# Nanobody swaps at the interface with a bacterial cytoplasmic protein

The target was a bacterial cytoplasmic protein, or possibly one domain of it.

Target sequence: MSECFRVRVECYAGYRGEEAPRRFTLGEKSTEVEEVLDRWLAPDHRYFKVRDPEGATYIMRQDVESQSWELILYDDGNA

Starting nanobody (VHH), numbered sequentially along the chain: DVQLVESGGGLVQPGGSLRLSCAASGFTLSRVVMGWFRQAPGKEREFIGAILGSRGITYYAVSEKGRFTISRDNSKNTLYLQMNSLRPEDTAVYYCAANPGGLVSSSSSAFDYWGQGTLVTVSS

Backbone model:
Amino acid sequence: MSECFRVRVECYAGYRGEEAPRRFTLGEKSTEVEEVLDRWLAPDHRYFKVRDPEGATYIMRQDVESQSWELILYDDGNA
Amino acid sequence: DVQLVESGGGLVQPGGSLRLSCAASGFTLSRVVMGWFRQAPGKEREFIGAILGSRGITYYAVSEKGRFTISRDNSKNTLYLQMNSLRPEDTAVYYCAANPGGLVSSSSSAFDYWGQGTLVTVSS
Repeated sequence: MSECFRVRVECYAGYRGEEAPRRFTLGEKSTEVEEVLDRWLAPDHRYFKVRDPEGATYIMRQDVESQSWELILYDDGNA
Repeated sequence: DVQLVESGGGLVQPGGSLRLSCAASGFTLSRVVMGWFRQAPGKEREFIGAILGSRGITYYAVSEKGRFTISRDNSKNTLYLQMNSLRPEDTAVYYCAANPGGLVSSSSSAFDYWGQGTLVTVSS
């Protein structure tokens, strides 16, 4: 049973039709994605490392089968 | 040294409210993931919710459904849990916890630092 934090992610389609996060909502708070720092693919998940406008970084993963998203890592960054 | 000290527990009647405090020292709580857990007699620790870093994003276990609110006062380096509409099944020792390592999880194993707990008893 997964104990990760579920998030709702809004994406935009990239140049080649690949989706990338632009905003995500955890609980009741939405956070804008200022920059996608990294992305990678595992057999069952797509991972995105993103930065918000205040410098915090997040790793989110999308389950390939269900298309649901989870926040798995948070770094407050430059605070 | 990292320390977390919970306070504010006590006896309260069903339907009542109680605010717990968690004073942190040795680190800045607004820079890490802070969480609240509870443990009823004979049960494992149960995740209540968390607040993430300087942005203050809160996340709650589904079972708490709006009765509990996590907040903090950064100037006092203190985390709070406001509990409303209390029921006898909320009787437990309540713990605050810190996860400076960045792993986001509701599992107690993801939190490195723990307070000693404060007892909340809800009974007539």

All structures and effects on binding described here were computed predictions, and none was measured.

## CDR1 and CDR2

The V33F mutant, altered in CDR1, showed essentially unchanged predicted binding relative to the starting nanobody, which served as the first baseline. Neither could be placed on the target with confidence, so no contact could be assigned to the larger aromatic side chain. The swap was not kept.

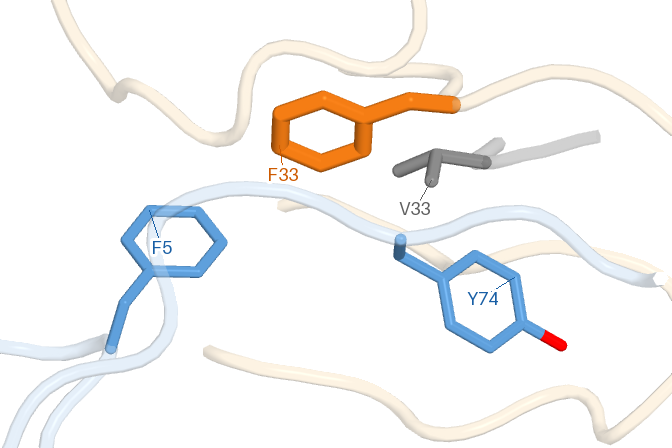
The V33F swap, with the old side chain in gray, the new one in orange and target Phe5 and Tyr74 in blue. Dashes in these pictures mark polar contacts in a single prediction; the discussion ignores those that don't recur across predictions.

The modelled grip of the G53A mutant neither tightened nor loosened appreciably. Alanine added a methyl group to CDR2 and grazed target Tyr74, apparently burying too little surface to matter. Gly53 stayed.

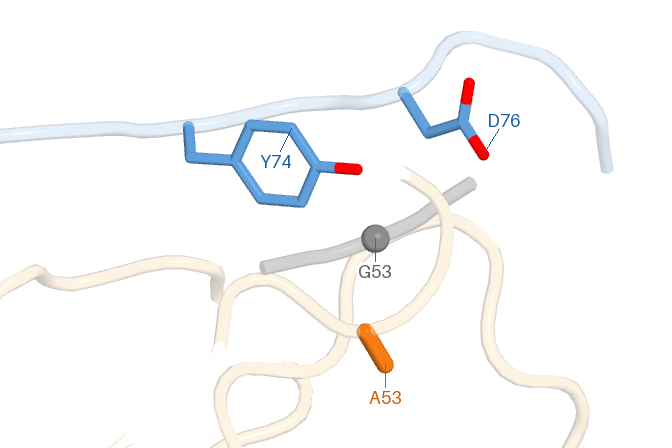
The G53A swap, shown with target Tyr74 and Asp76.

The binder with R55N/Y59F was predicted to underperform the baseline. These swaps removed a positive charge and a hydroxyl group from CDR2, and the binding mode remained undefined. The loss could not be assigned to either one, and both were dropped.

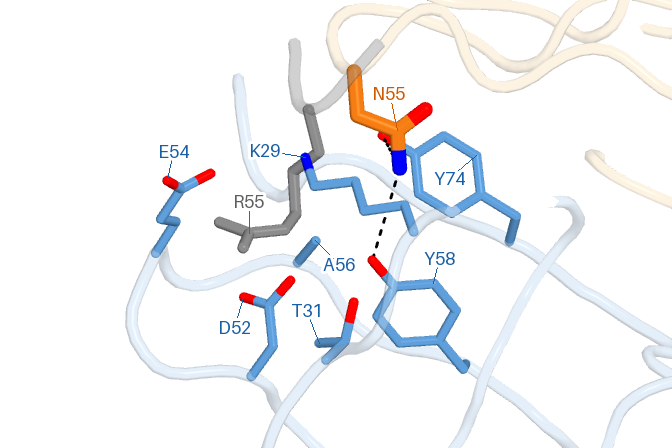
The R55N swap, with target residues including Lys29, Asp52, Glu54 and Tyr74.

The R55G mutant showed poorer predicted binding. Here the arginine side chain was removed with no accompanying change, which suggested that it was useful, although glycine could also have made the loop more flexible. No reliable pose was available to separate these explanations.

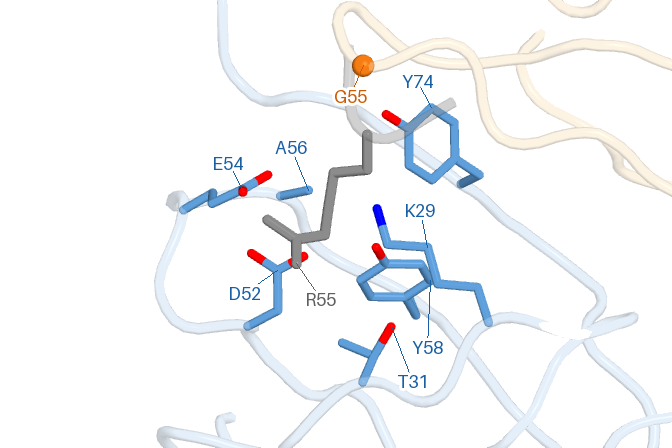
The R55G swap, with target residues including Asp52, Glu54 and Ala56.

The computed grip of the L52D mutant loosened. Aspartate put a negative charge in place of a hydrophobic CDR2 side chain, a plausible liability against a target already rich in acidic residues. Placement remained uncertain, so no contact supported that reading.

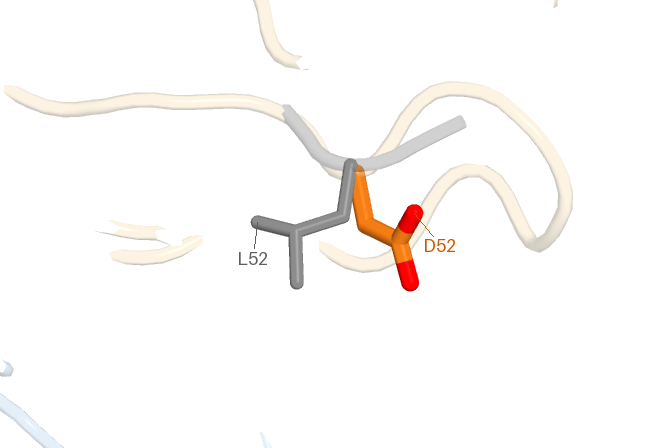
The L52D swap, with the old binder laid onto the new pose and no target residue near enough to draw.

The binder with R55L was expected to bind less well than the baseline, and it too lacked a dependable pose. Leucine offered aliphatic bulk without a charge. Taken with the glycine result, this suggested that binder position 55 benefited from the charge or reach of arginine.

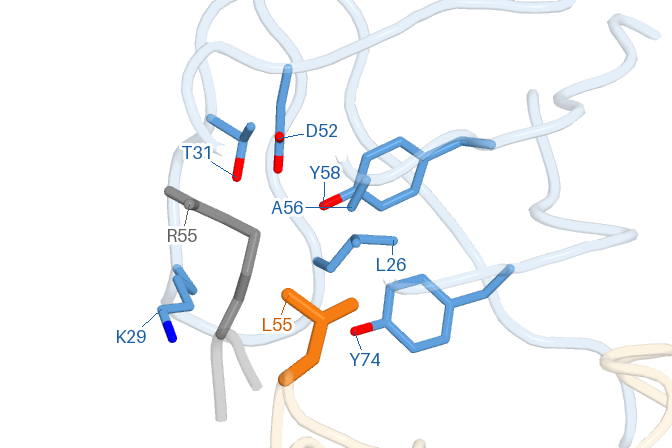
The R55L swap, with target residues including Leu26, Asp52, Tyr58 and Tyr74.

The L52Q mutant showed poorer binding in the prediction, again with no trustworthy contacts to explain it. Because glutamine is neutral, charge alone could not account for both results at binder position 52, and loss of hydrophobic character was the simpler inference. The starting nanobody remained the baseline.

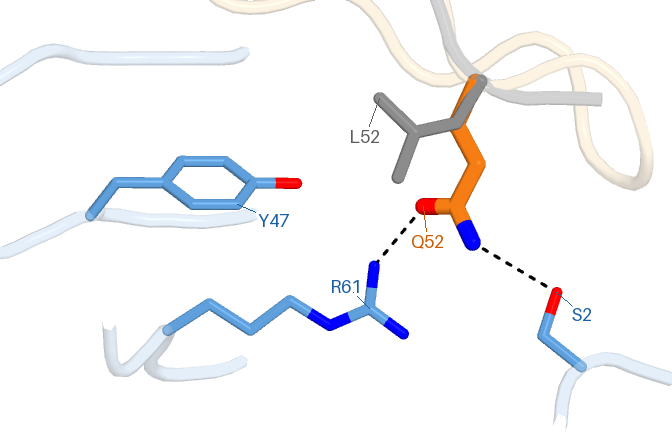
The L52Q swap, with the old binder laid onto the new pose and target Ser2, Tyr47 and Arg61 drawn.

## CDR3 and the neighbouring loops

The predicted grip of the S107Y mutant was about that of the baseline. The new CDR3 tyrosine lay against target Ser2, near the start of the chain. A serine offers an aromatic ring little surface to bury, which may be why the contact brought no clear benefit. The swap was set aside.

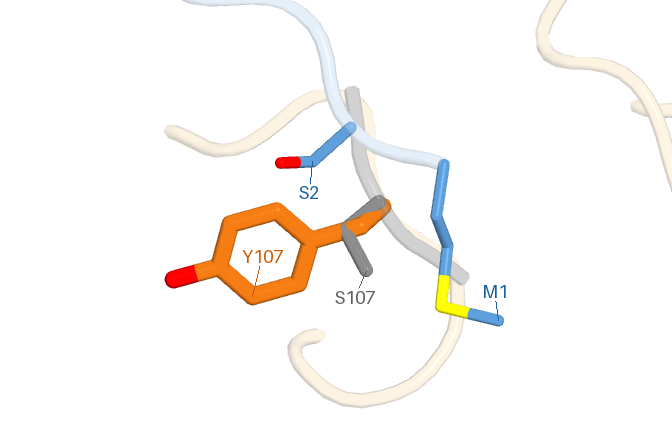
The S107Y swap, shown with target Met1 and Ser2.

The binder with Y59I roughly matched the baseline in predicted binding. Its CDR2 isoleucine rested on target Phe5 and Leu26, whereas the original tyrosine had no assignable partners. Although this hydrophobic pairing was chemically reasonable, it gave no net advantage, and Tyr59 was retained.

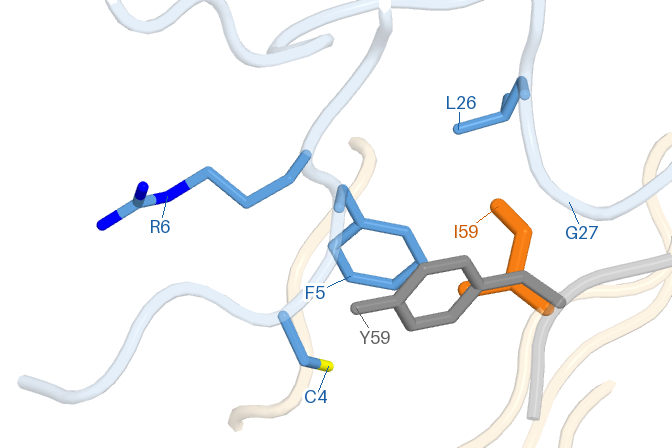
The Y59I swap, with target residues including Phe5, Arg6 and Leu26.

The G102T mutant showed far better predicted binding. Where the baseline had no settled pose, Thr102 in CDR3 now formed a backbone-to-backbone hydrogen bond with target Tyr74 and packed against Tyr74 and Asp75, both in a target strand. Glycine is very flexible, while β-branched threonine favors an extended backbone, so the swap may have shaped the loop for pairing with that strand as well as adding contact surface. G102T became the baseline.

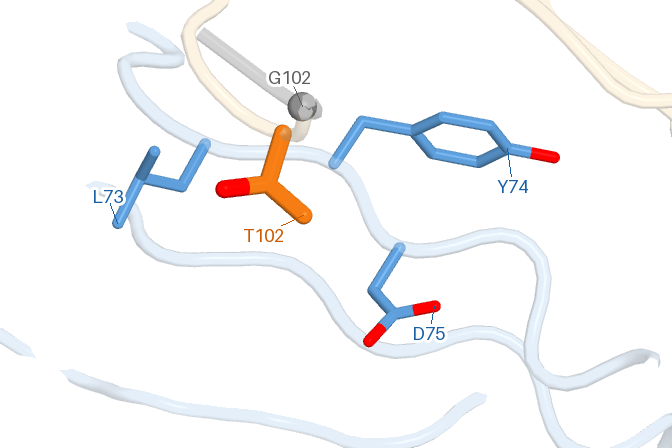
The G102T swap, shown with target Leu73, Tyr74 and Asp75.

The modelled grip tightened further when V33I/T58I was added. In CDR1, Val33 had brushed target Tyr74, but Ile33 made no consistent target contact. In CDR2, Thr58 had skimmed target Leu26 and Gly27, and Ile58 extended that marginal contact to Glu28. Packing against target Leu73 also passed from binder Leu103 to Thr102. These small changes did not clearly explain the gain, and neither swap could be credited alone. Both were carried forward.

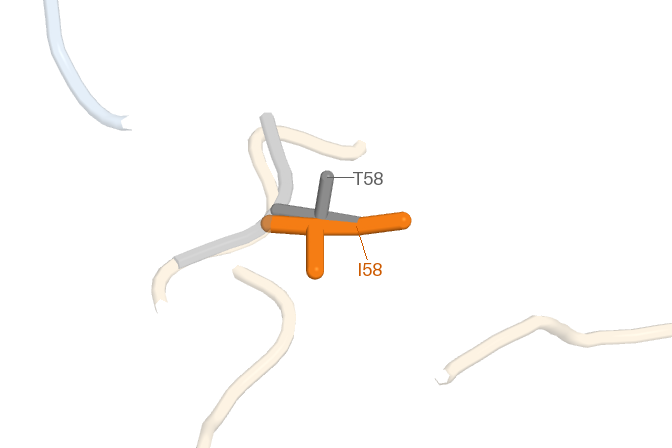
The T58I swap, with no target residue close enough to be drawn.

The binder with V104Y was predicted to fall far short of the new baseline. Val104 in CDR3 had nestled among target Phe5, Leu71, Ile72, Leu73 and Tyr74, with its backbone hydrogen-bonded to that of Ile72. Tyrosine kept only a glancing contact with Ile72, and binder Thr102 lost its hydrogen bond and its packing against target Tyr74 and Asp75. New hydrogen bonds from binder Arg31 and Tyr59 to the backbones of target Asn78 and Cys4, respectively, did not compensate. The ring was probably too large for the site and displaced CDR3 from the strand.

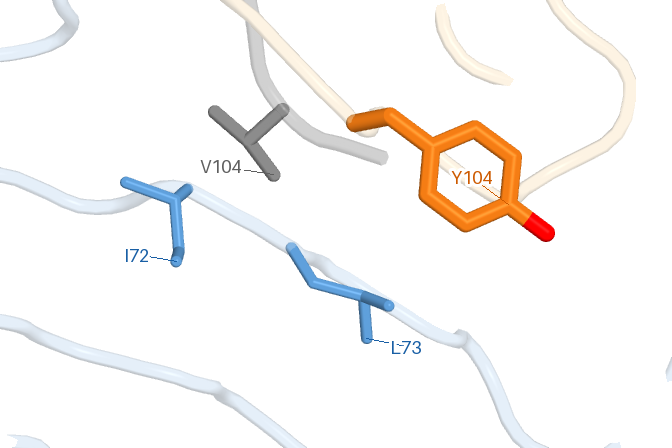
The V104Y swap, with the old binder laid onto the new pose and target Ile72 and Leu73 drawn.

The I58T/T102G mutant, which restored two starting residues, showed poorer computed binding. Gly102 kept the backbone hydrogen bond to target Tyr74 but gave up the packing against Leu73, Tyr74 and Asp75, while position 58 remained peripheral. Binder Leu52 lost its packing with target Phe5, and Tyr59 its contacts with target Arg6, although binder Arg31 and Ser54 gained hydrogen bonds to target Asn78. The earlier single swap made position 102 the likelier cause, without excluding a part for position 58. Ile58 and Thr102 stayed.

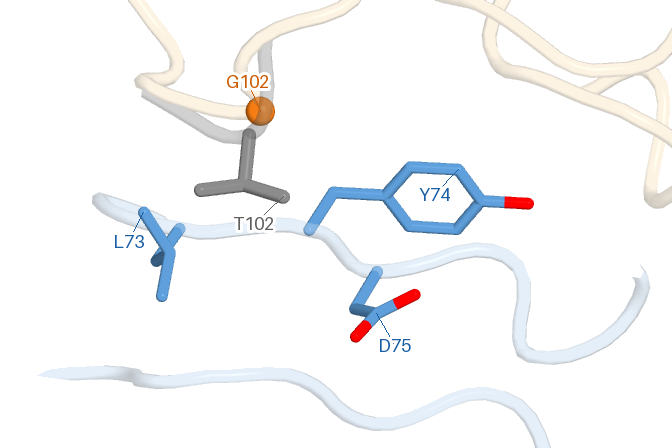
The T102G swap, shown with target Leu73, Tyr74 and Asp75.

## The surface around target Phe5, Leu26 and Tyr74

The predicted grip of the I33N mutant loosened sharply. Ile33 had no stable target partner, and Asn33 only grazed target Tyr74, so local contacts did not explain the size of the loss. Further away, binder Ser106 and Ser107 lost a backbone hydrogen bond and a packing contact with target Glu3, while binder Tyr59 gained a hydrogen bond to the backbone of target Cys4. Since valine, phenylalanine and isoleucine had each been tolerated, albeit in different backgrounds, a hydrophobic residue here may have supported the binder's own loops. Ile33 was retained.

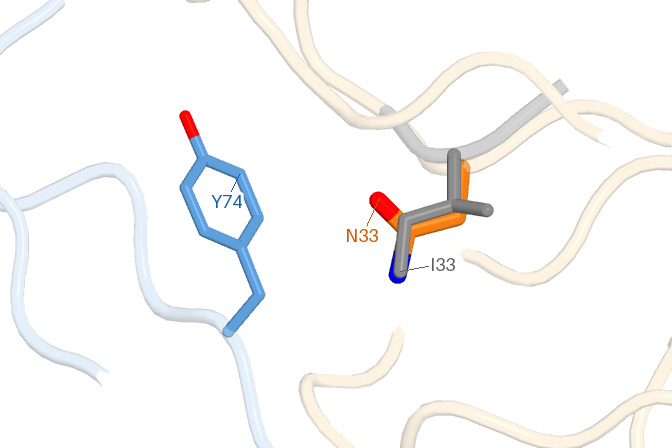
The I33N swap, shown with target Tyr74.

The binder with I57L was predicted to outbind the baseline. Ile57 in CDR2 had packed against target Leu26 and Lys29, and Leu57 kept both contacts while also reaching target Tyr58. The two side chains are the same size, but leucine branches one carbon further from the backbone, which probably suited this patch better. The gain came despite the loss of a hydrogen bond from binder Tyr59 to the backbone of target Arg6. I57L joined the baseline.

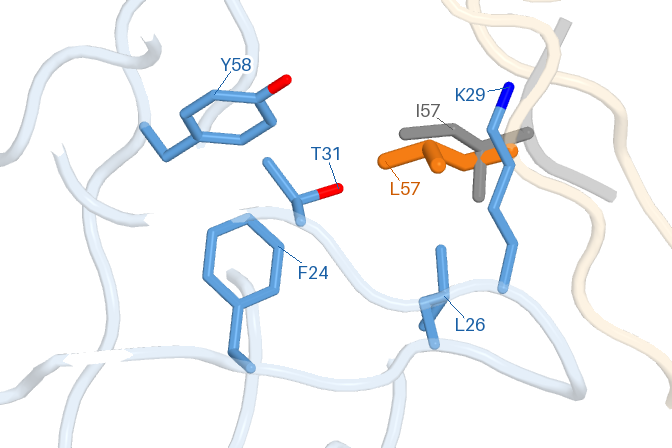
The I57L swap, with target residues including Leu26, Lys29 and Tyr58.

The L52K mutant showed far poorer predicted binding. Leu52 had lain against target Phe5 and Tyr74, and with lysine the binder could no longer be placed reliably. Burying a charged group at this aromatic surface would likely carry a desolvation cost. Acidic, neutral polar and basic replacements had now all fared worse, consistent with a need for a hydrophobic side chain.

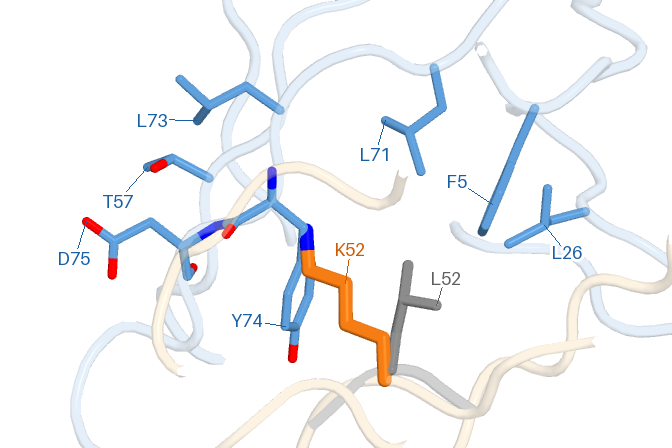
The L52K mutant laid onto the earlier design's pose, with target residues including Phe5, Leu26 and Tyr74.

The computed grip of the W-substituted CDR3 mutant, V104W, loosened greatly. The valine's contacts with target Phe5 and the Leu71 to Tyr74 strand gave way to an undefined binding mode. As with tyrosine, the likely problem was size: tryptophan offered ample hydrophobic surface, but probably could not fit while the two backbones stayed within hydrogen-bonding distance.

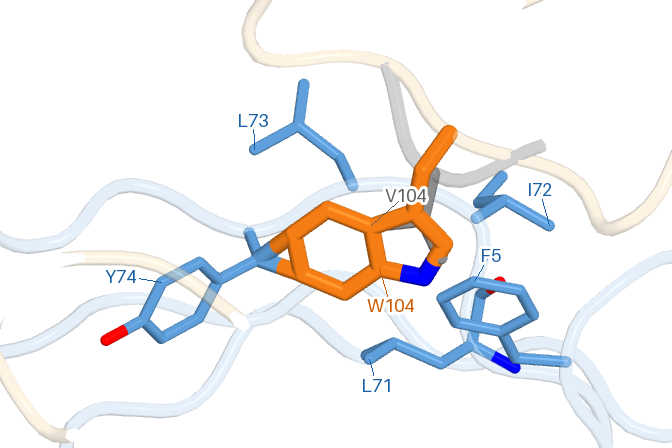
The V104W swap, shown with target Phe5, Leu71, Ile72, Leu73 and Tyr74.

The binder with V104H was predicted to underperform the baseline by a wide margin. No convincing pose replaced the one in which valine had packed along the strand and bonded to target Ile72. Histidine is smaller than tyrosine or tryptophan, but still larger, flatter and more polar than valine. All three results pointed to a site suited to a compact aliphatic residue, and Val104 stayed.

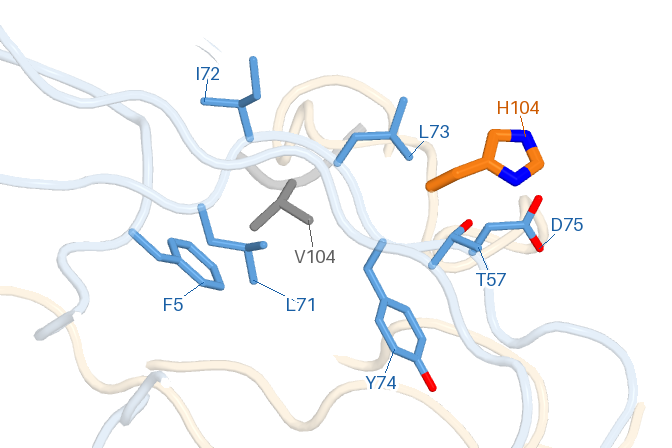
The V104H mutant laid onto the earlier design's pose, with target residues including Phe5, Leu71, Ile72 and Tyr74.

The Y59A mutant showed about the same predicted binding as the baseline. Tyr59 had contacted target Phe5, Arg6 and Leu26, and alanine still reached Phe5 and Leu26. Binder framework residue Phe47 gained packing against target Cys4, whereas binder Leu52 lost its packing with target Phe5 and Ser106 its hydrogen bonds to target Glu3. Together with Y59I, this suggested that the aromatic ring was dispensable. The swap was not adopted.

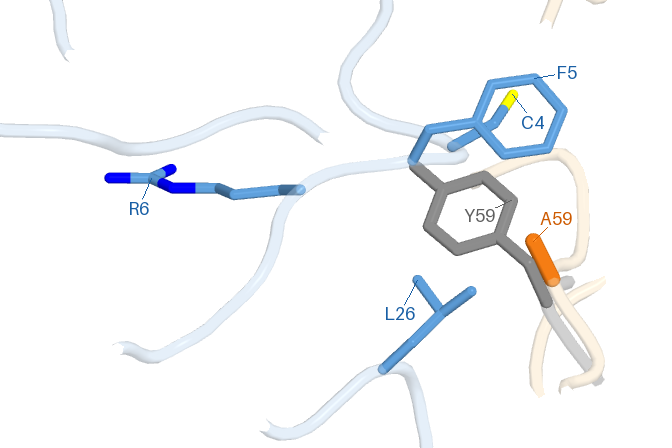
The Y59A swap, shown with target Cys4, Phe5, Arg6 and Leu26.

## The whole interface

The best design carried V33I/I57L/T58I/G102T. It was predicted to bind far better than the starting nanobody, and its interface was modelled with moderate confidence.

Final nanobody sequence: DVQLVESGGGLVQPGGSLRLSCAASGFTLSRVIMGWFRQAPGKEREFIGAILGSRGLIYYAVSEKGRFTISRDNSKNTLYLQMNSLRPEDTAVYYCAANPGTLVSSSSSAFDYWGQGTLVTVSS

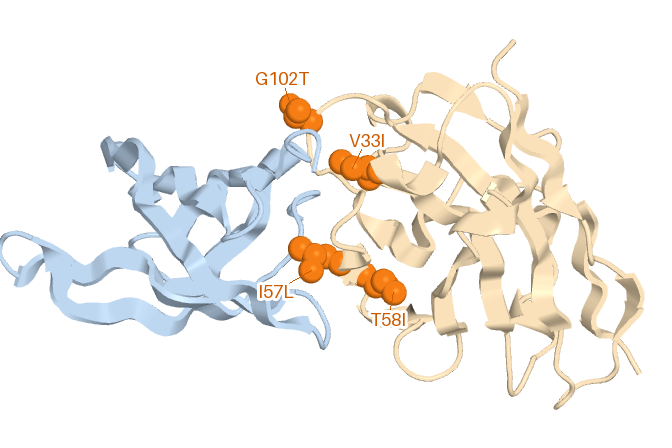
The final complex, with the target in pale blue, the binder in pale orange and the side chains that differ from the start as orange spheres.

The predictions favored a CDR3 lying along the target strand from Leu71 to Asp75, with backbone hydrogen bonds from binder Thr102 to target Tyr74 and from binder Val104 to target Ile72. Compact, β-branched side chains suited both positions. Binder Ser106 and Ser107 extended the contact to target Glu3, although the Ser106 hydrogen bonds could be lost without a clear penalty.

In CDR2, the favored residues were leucine at position 52, against target Phe5 and Tyr74, and leucine at position 57, against target Leu26, Lys29 and Tyr58. Binder Phe47 and Ala50 also covered target Phe5. Around this hydrophobic centre, binder Arg55 formed salt bridges with target Asp52 and Glu54, a plausible reason for the earlier losses on replacing it. Binder Arg31 and Ser54 engaged target Asp76 through a salt bridge and hydrogen bonds, respectively, but neither was varied.

The predictions thus favored keeping Thr102, Val104, Leu52, Leu57 and Arg55 in the binder, along with a hydrophobic residue at position 33, while position 59 tolerated smaller side chains. They argued against aromatic rings at 104, glycine at 102, polar or charged residues at 52, asparagine at 33 and uncharged replacements at 55.